# Sequence Variants of a Minibinder against Integrin Alpha-X

The target is integrin alpha-X, a cell-adhesion protein of white blood cells; the chain used may be only one domain of it.

Target sequence: MKKINFFPRTKSEAMEIANEYIASKDGLAYDMDMSVDEAKANAKIVCKNLTLTVTCDGESPLKLYYKYED

Starting binder, 87 residues: SDSLEINLFIDDDGEVNVEASASGDIDPEVAEEIIDDALEEFFEEKAALFYGDEEKIASLRRQLRSIRRFLRFMIRRYARKARRARQ

The predicted pose of the binder on its target:
Amino acid sequence: MKKINFFPRTKSEAMEIANEYIASKDGLAYDMDMSVDEAKANAKIVCKNLTLTVTCDGESPLKLYYKYED
Amino acid sequence: SDSLEINLFIDDDGEVNVEASASGDIDPEVAEEIIDDALEEFFEEKAALFYGDEEKIASLRRQLRSIRRFLRFMIRRYARKARRARQ
Repeated sequence: MKKINFFPRTKSEAMEIANEYIASKDGLAYDMDMSVDEAKANAKIVCKNLTLTVTCDGESPLKLYYKYED
Repeated sequence: SDSLEINLFIDDDGEVNVEASASGDIDPEVAEEIIDDALEEFFEEKAALFYGDEEKIASLRRQLRSIRRFLRFMIRRYARKARRARQ
């Protein structure tokens, strides 16, 4: 049975997860109690030191570590 | 067969880390219950260890809340992708 790891290995994989988190009604919008359109308009993705952070309205609801740059 | 594996630990910097993986056909509601149980057990263990240190306990609670949100999203994302792969 193929096992799927929840955590990204590369920056590109982390970005894919972050973009899905921002676009989904059960992601950033759900966590911030706002509409999907509001979440998209206020979200920022910051990548630094193998860490991806999604920020919104002064909060950082998603933080992901990845293993290497690509 | 179906599985959800969750491992939690605190690194040398005091940050809570999680490793999580899934295989098979997972019911998101069952998985969320498993996640909640794992996080509760981890919190009880570490909060007891940190007894009297209210800042460490508050930090632990904040970090586990964030991890719960992440794991909930990733489980639902996994289930969506697994469902599409079958179609």

Every structure and outcome below is computed, not measured, so real binding could turn out differently.

The site on the target combines three surfaces. A loop from Met1 to Phe7 offers Ile4, Phe6 and Phe7 as nonpolar contacts, with Lys3 as a positive charge. A helix presents the acidic Glu16 and Glu20 beside Ile17 and Tyr21. Around these lie Asp26, Asp31 and the strand residues Leu62 to Tyr65. The starting binder meets the loop with its second strand, where the backbones of Ala20 and Ala22 hydrogen-bond to the target's Phe6 and Ile4. Its second helix brings Phe70, Phe73, Met74 and Ile75 to the nonpolar patches and Arg72, Arg77 and Arg80 to the acids.

Each variant is compared with the parent sequence, meaning the best design so far, and replaces it only by coming out ahead.

## 1. Variant S66V

Ser66, on helix 2 of the binder, only grazes the target's Pro61. The mutation is predicted to be tolerated, with no real change, and the parent sequence stays. Val66 makes marginal contact with the target's Ser60, Pro61 and Lys63. These touches are probably too light to matter much.

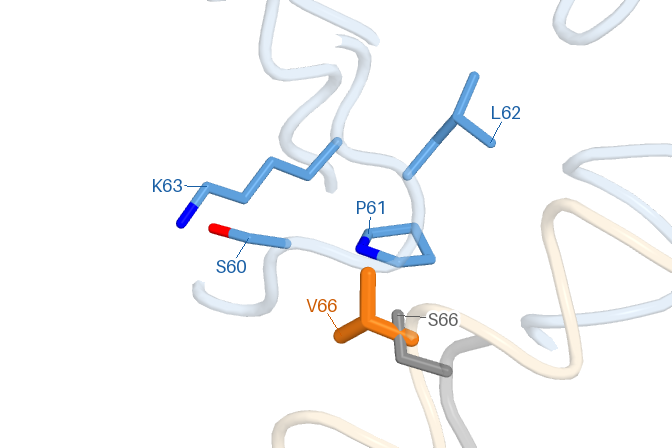
Close-up of S66V, with the old side chain gray, the new one orange and the target's Ser60, Pro61, Leu62 and Lys63 blue. In every panel, a dashed line is a polar contact in that particular model; the description keeps to bonds found in a majority of the models.

## 2. Variant D2N/S21F/S66V

Asp2 lies in a loop without lasting target contact. Ser21, on strand 2, brushes the target's Lys3, Ile4, Asn5 and Phe6, and Ser66 grazes Pro61. Together the mutations leave the prediction level with the parent sequence, which is kept. Phe21 now packs against the target's Lys3 and Asn5, and Val66 against Leu62 and Lys63, while Asn2 touches nothing steadily. The contacts do not show why this added packing brings no gain.

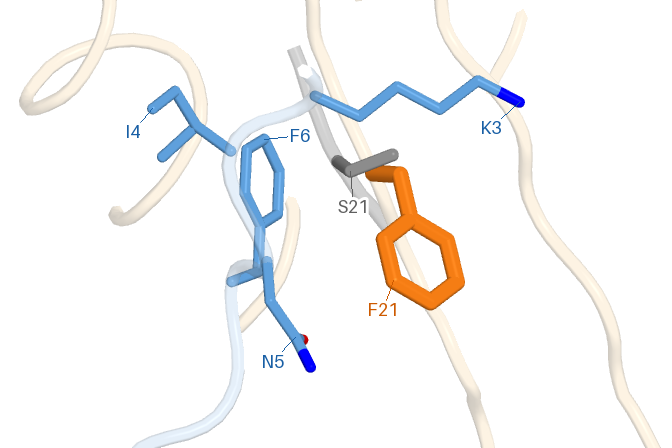
Close-up of S21F, with the target's Lys3, Ile4, Asn5 and Phe6.

## 3. Variant S21N/S66I/M74S

Ser21 and Ser66 have the light contacts already described; Met74, on helix 2, packs against the target's Phe6 and Ile17. This variant, too, is predicted to be tolerated, and the parent sequence is unchanged. Asn21 brushes Ile4 and Asn5, Ile66 packs on Lys63, and Ser74 keeps Phe6 but loses Ile17. Binder Glu5 also stops packing on Lys3. Perhaps the larger Ile66 offsets the smaller Ser74, though the combination cannot show this.

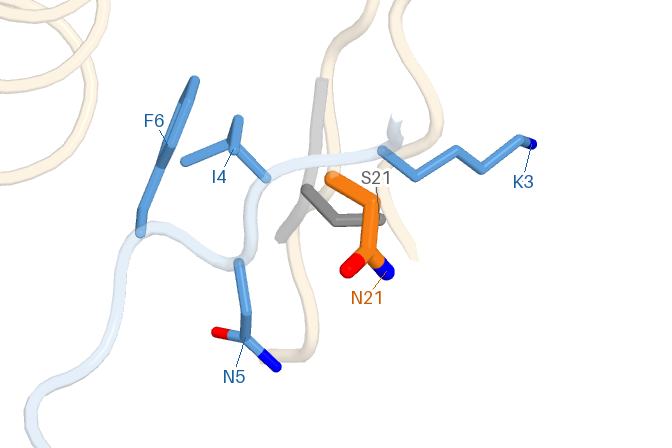
Close-up of S21N, with the target's Lys3, Ile4, Asn5 and Phe6.

## 4. Variant S21F/A22L/S23Y/S66V

Three neighbors on strand 2 change along with Ser66. Ala22 packs on the target's Phe6 while its backbone hydrogen-bonds to Ile4, and Ser23 packs on Lys3. The variant comes out ahead in the prediction and becomes the parent sequence. Phe21 packs on Lys3 and Asn5, Leu22 retains both of Ala22's contacts, Tyr23 reaches Met1 and Lys3, and Val66 packs on Leu62 and Lys63. The backbone of Gly24 gains a hydrogen bond to Lys2, whereas Glu5 loses its salt bridge with Lys3. Larger nonpolar and aromatic side chains probably cover the loop better, but no single mutation is isolated.

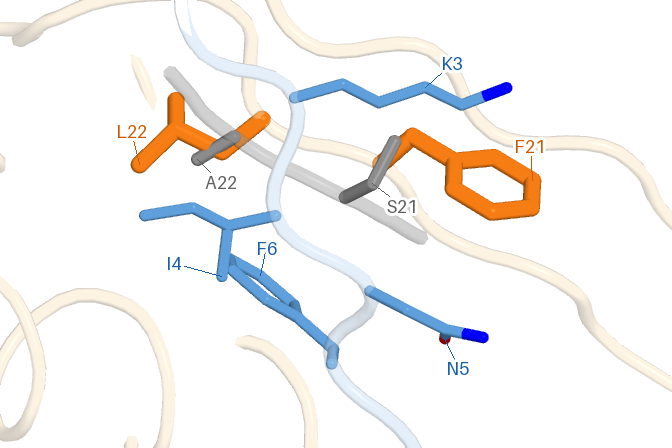
Close-up of A22L and S21F, with the target's Lys3, Ile4, Asn5 and Phe6.

## 5. Variant E15Q/F21P/K81R

In the parent sequence, Glu15 on strand 2 forms a salt bridge with the target's Lys63, Phe21 packs on Lys3 and Asn5, and Lys81 on helix 2 grazes Glu20. The variant comes out behind, and the parent sequence stands. Gln15 hydrogen-bonds to Tyr65 instead, and Arg81 gains salt bridges with Glu16 and Glu20. Pro21 keeps only Lys3, however, and nearby Leu4 and the backbone of Ala20 lose contacts with Phe6. Proline's rigid ring may disturb the strand.

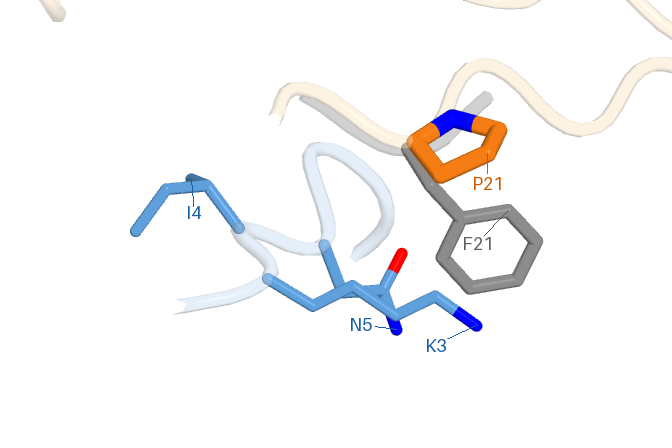
Close-up of F21P, with the target's Lys3, Ile4 and Asn5.

## 6. Variant L22T/M74I/R76M/R77Y

Leu22 packs on the target's Phe6, and its backbone bonds to Ile4. On helix 2, Met74 packs on Phe6 and Ile17, Arg76 grazes Asp26, and Arg77 makes salt bridges with Glu16 and Glu20. The prediction is a large loss, so the parent sequence remains. The model no longer places the binder reliably, leaving no new contacts to interpret. Smaller, more polar Thr22 may weaken the nonpolar packing, but the four mutations cannot be separated here.

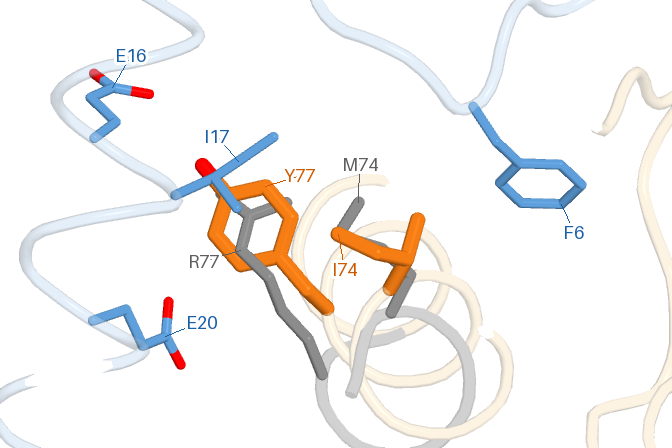
Close-up of R77Y and M74I, with the target's Phe6, Glu16, Ile17 and Glu20.

## 7. Variant V66I/R69K/F73I/R80H

All four positions lie on helix 2. Val66 packs on the target's Leu62 and Lys63, Arg69 on Asp31 and Pro61, and Phe73 on Glu20, Tyr21 and Gly27; Arg80 forms a salt bridge with Asp26. Together the mutations are predicted to be severely damaging, and the parent sequence is retained. Again the binder has no trustworthy placement. Loss of the aromatic ring at position 73 is one plausible cause among several.

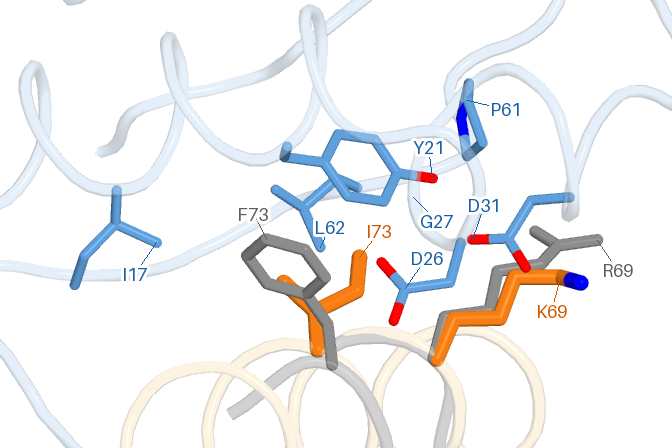
Close-up of F73I and R69K, the variant laid onto the earlier design's pose, with the target's Ile17, Tyr21, Asp26, Gly27, Asp31, Pro61 and Leu62.

## 8. Variant R77Y

Arg77 packs on the target's Glu20 and holds salt bridges with Glu16 and Glu20. Replacing it alone is predicted to be advantageous, and the variant becomes the parent sequence. Tyr77 hydrogen-bonds to Glu16 and packs on Ile17 and Glu20, while Arg80 and Arg84 form salt bridges with Glu20. Elsewhere, Glu15 loses Lys63, Leu22 loses Phe6 and Val66 loses Leu62. The aromatic ring probably suits Ile17 better than a charged side chain does.

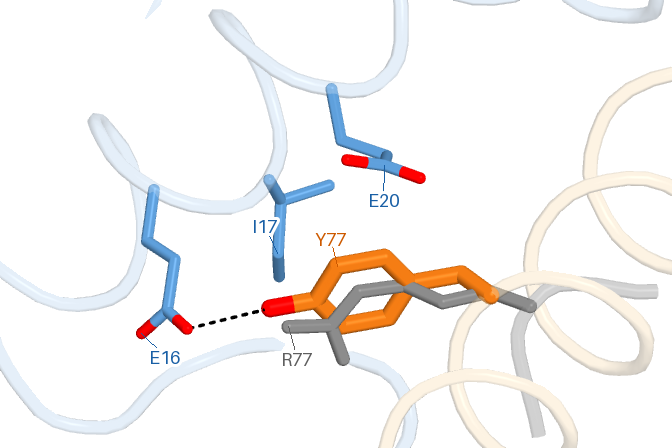
Close-up of R77Y, with the target's Glu16, Ile17 and Glu20.

## 9. Variant S1M

Ser1, at the start of the binder, just reaches the target's Met1. The mutation makes no appreciable difference in the prediction, and the parent sequence is kept. The new methionine's contact is equally marginal, which probably explains the neutral result.

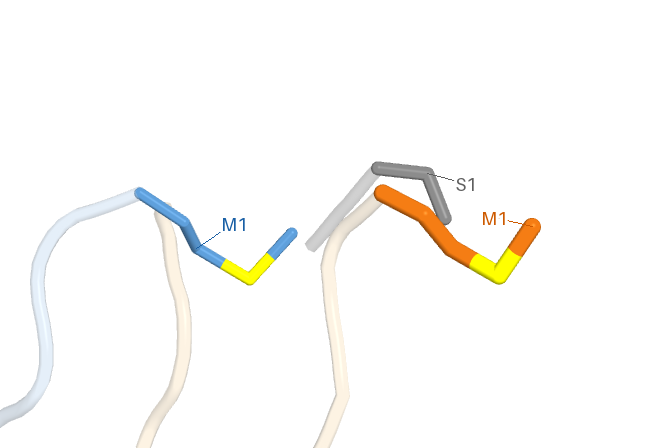
Close-up of S1M, with the target's Met1.

## 10. Variant Y23K/Y77R/Y78S

Tyr23 packs on the target's Met1 and Lys3, and Tyr77 contacts Glu16, Ile17 and Glu20. Tyr78, next along the helix, packs on Ile4 and Phe6, and its side chain hydrogen-bonds to the backbone of Asn5. The variant falls far behind, leaving the parent sequence in place. Arg77 restores salt bridges with Glu16 and Glu20, and Glu5 regains one with Lys3. Lys23, though, keeps only Met1, and Ser78 has no steady contact. Serine is probably too small and polar to replace the packing at position 78.

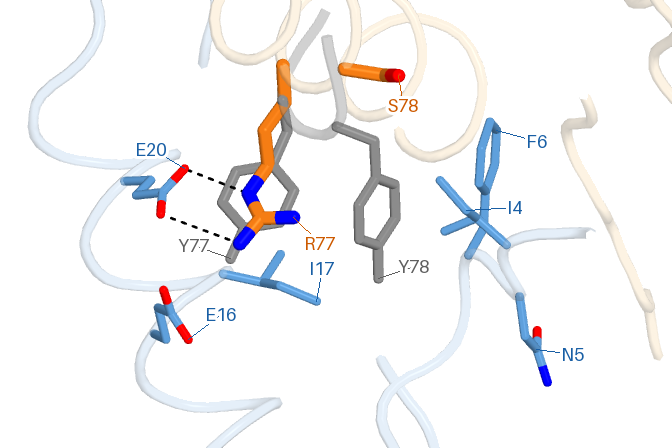
Close-up of Y77R and Y78S, with the target's Ile4, Asn5, Phe6, Glu16, Ile17 and Glu20.

## 11. Variant A20G/L22M/F73L/I75F

Ala20 packs on the target's Phe6 and bonds to it through its backbone; Leu22 does the same with Ile4. Phe73 packs on Glu20, Tyr21 and Gly27, and Ile75 on Phe6. A large loss is predicted, and the parent sequence stands. No dependable binding pose emerges. Changing the size of four packed side chains at once may upset their fit, but the blame cannot be divided.

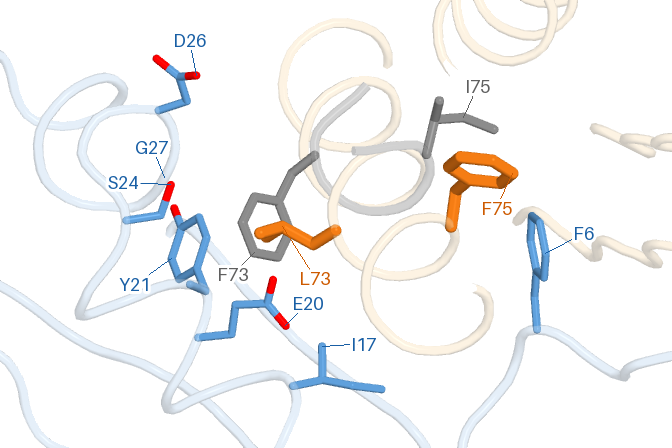
Close-up of F73L and I75F, with the target's Phe6, Ile17, Glu20, Tyr21, Ser24, Asp26 and Gly27.

## 12. Variant N7R/A20V/K81R

Asn7, on strand 1, has no steady target contact. Ala20 packs on and backbone-bonds to the target's Phe6, and Lys81 forms a salt bridge with Glu16. This combination is predicted to be strongly damaging; the parent sequence does not change. Val20 keeps both of Ala20's contacts, Arg7 gains none, and Arg81 loses its salt bridge. Leu4 also leaves Phe6, and Arg69 leaves Asp31. These losses fit the direction of the result but do not clearly explain its size.

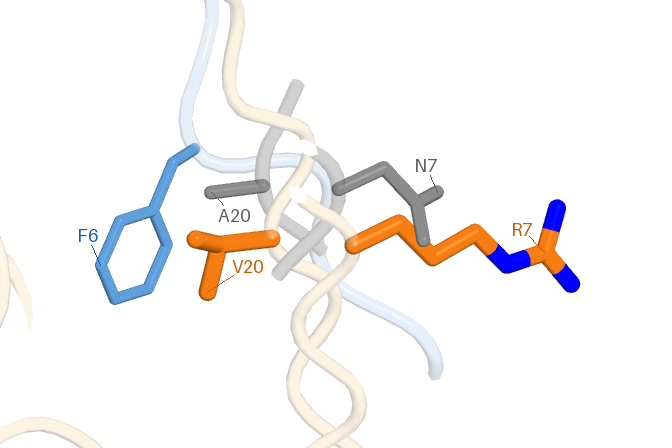
Close-up of A20V and N7R, with the target's Phe6.

## 13. Variant V18W/L22M/R76N/K81N

Val18, on strand 2, packs on the target's Phe7, and Leu22 on Ile4. Arg76 grazes Asp26, and Lys81 pairs with Glu16. The variant comes out far behind the parent sequence, which is retained. The model cannot settle on a binding arrangement. Tryptophan is much bulkier than valine and may not fit beside Phe7, although three other mutations accompany it.

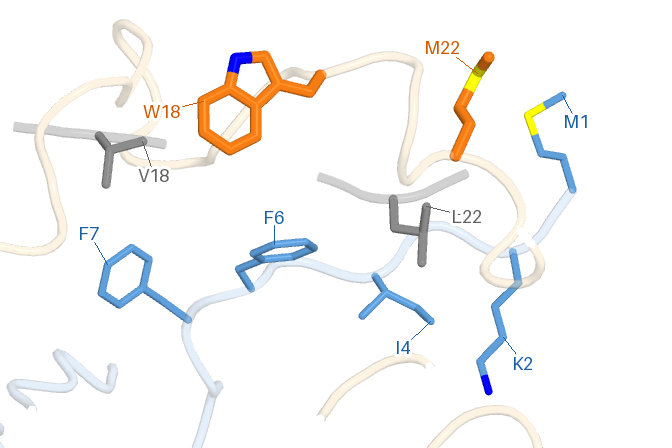
Close-up of L22M and V18W, the variant laid onto the earlier design's pose, with the target's Met1, Lys2, Ile4, Phe6 and Phe7.

## 14. Variant A85R

Ala85, near the end of helix 2, has no steady contact with the target. This single mutation brings a plain predicted loss, and the parent sequence stays. Arg85 makes no steady contact either, so the interface offers no explanation.

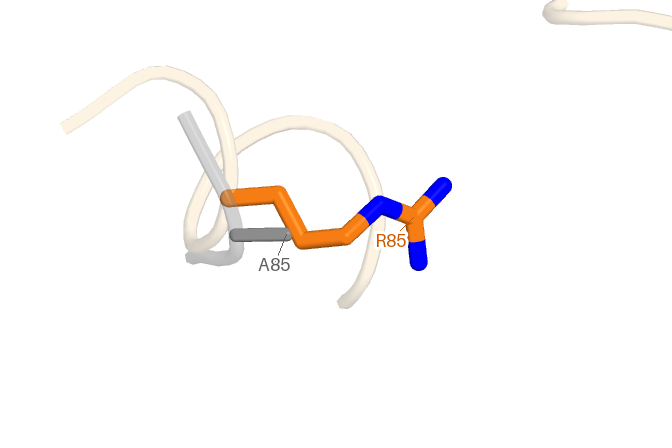
Close-up of A85R, where no target residue is close enough to be drawn.

## 15. Variant F21N/L22G/I75R

Phe21 packs on the target's Lys3 and Asn5, Leu22 on Ile4, and Ile75 on Phe6. Their joint replacement is predicted to be highly damaging, and the parent sequence remains. Asn21 and Arg75 make only slight contacts, and Gly22 keeps its backbone hydrogen bond to Ile4 without the packing. A new salt bridge between Glu19 and the target's Lys67 does not compensate. The likely reason is the removal of three nonpolar side chains from a largely nonpolar area.

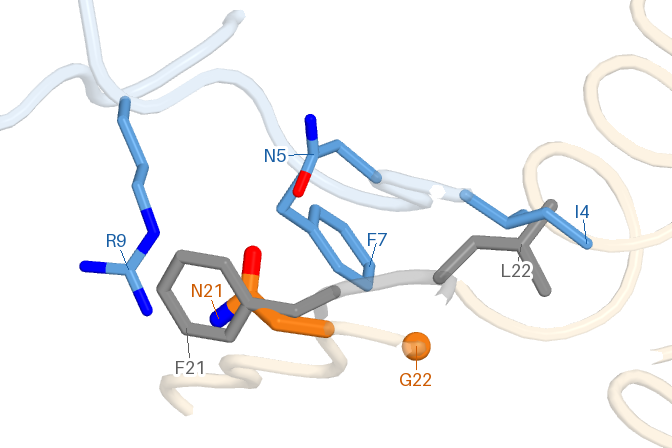
Close-up of L22G and F21N, the old binder laid onto the new pose, with the target's Ile4, Asn5, Phe7 and Arg9.

## 16. Variant F21E

Here Phe21, packed on the target's Lys3 and Asn5, is replaced alone. The predicted loss is large, and the parent sequence is unchanged. Glu21 packs on Lys3 and forms a salt bridge with it, but no longer packs on Asn5. Charge pairing apparently cannot stand in for the aromatic ring, though the contacts alone hardly account for so large a drop.

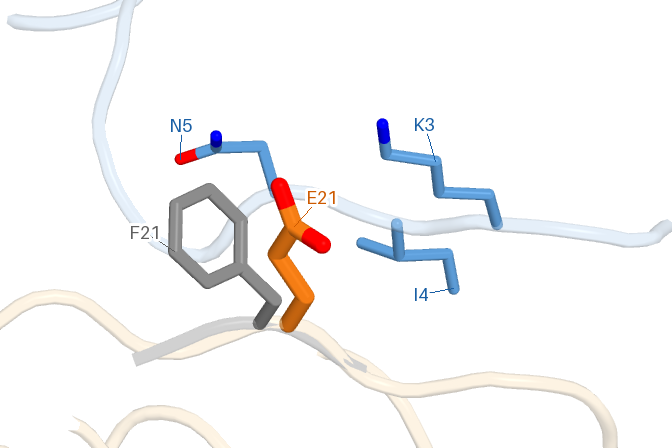
Close-up of F21E, with the target's Lys3, Ile4 and Asn5.

## 17. Variant F21L/F70I/M74F

Phe21 has the contacts just described. Phe70, on helix 2, packs on the target's Phe7, Leu62 and Leu64, and Met74 on Phe6 and Ile17. The variant is predicted to be severely damaging, so the parent sequence is kept. Its pose is too uncertain to read. Losing aromatic rings at positions 21 and 70 may contribute, but the mutations are not separated.

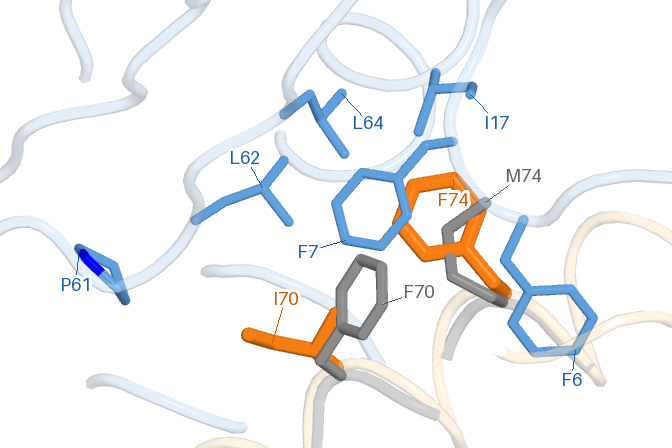
Close-up of F70I and M74F, the variant laid onto the earlier design's pose, with the target's Phe6, Phe7, Ile17, Pro61, Leu62 and Leu64.

## 18. Variant Y23S/Y77R/Y78I

The same three tyrosines as in variant 10 change, with their contacts to the target's loop and acidic helix as described there. This variant comes out ahead in the prediction and becomes the parent sequence. Ser23 only brushes Met1, Lys2 and Lys3, while Arg77 again pairs with Glu16 and Glu20. Ile78 packs on Ile4 and Phe6. Salt bridges return from Glu5 to Lys3 and from Glu15 to Lys63. Unlike Ser78 in variant 10, Ile78 preserves the nonpolar packing, a likely reason for the contrast, although position 23 differs too.

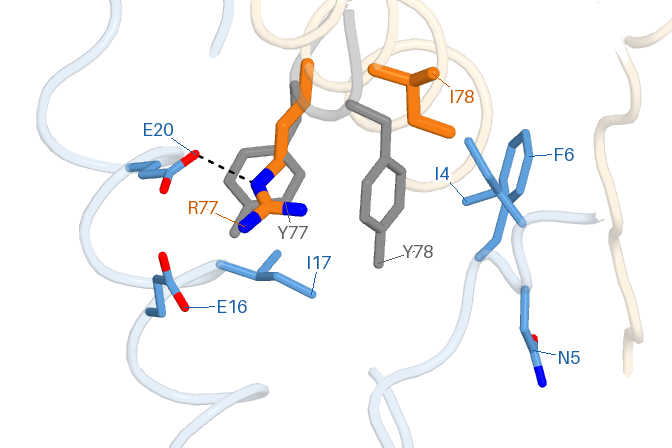
Close-up of Y77R and Y78I, with the target's Ile4, Asn5, Phe6, Glu16, Ile17 and Glu20.

## The Final Design

Variant 18 is the best design overall, a large predicted gain over the starting binder. Because positions 23 and 77 return to their original residues, it differs from the start only by S21F/A22L/S66V/Y78I.

Final binder: SDSLEINLFIDDDGEVNVEAFLSGDIDPEVAEEIIDDALEEFFEEKAALFYGDEEKIASLRRQLRVIRRFLRFMIRRIARKARRARQ

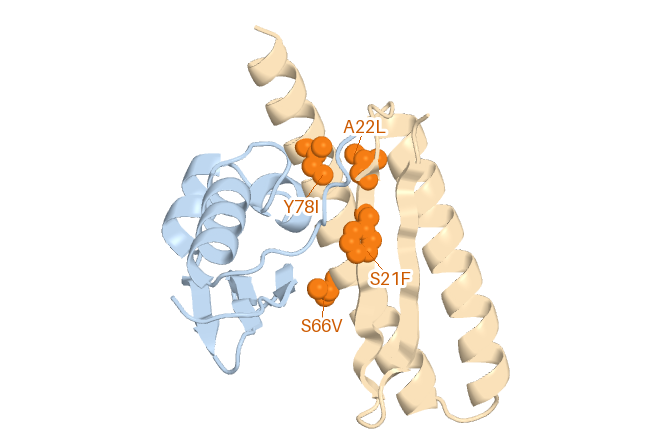
The whole final complex, with the target pale blue, the binder pale orange and the side chains that differ from the start shown as orange spheres.

## What This Target Wants from a Binder

The predictions favor a nonpolar strand and helix framed by charges. On strand 2, position 21 favors phenylalanine against the target's Lys3 and Asn5; glutamate alone is damaging there, and proline, asparagine and leucine appear only in losing combinations once phenylalanine is in place. Leucine at 22 belongs to the winning designs, while threonine, methionine and glycine occur only in losing groups.

On helix 2, Phe70, Phe73, Met74 and Ile75 cover the target's nonpolar patches. Replacing them mostly accompanies large losses, always alongside other mutations, though M74S is tolerated in one early combination. Position 78 appears to need a side chain that packs on Ile4 and Phe6, as tyrosine and isoleucine do and serine does not. Position 66 accepts valine.

Charge works best opposite charge: Arg77 faces Glu16 and Glu20, Arg80 faces Asp26, and Glu5 and Glu15 face Lys3 and Lys63. Position 77 is flexible, since tyrosine also succeeds there. The predictions advise against placing charge at position 21, and against assuming that positions without contacts are free to change, as A85R shows.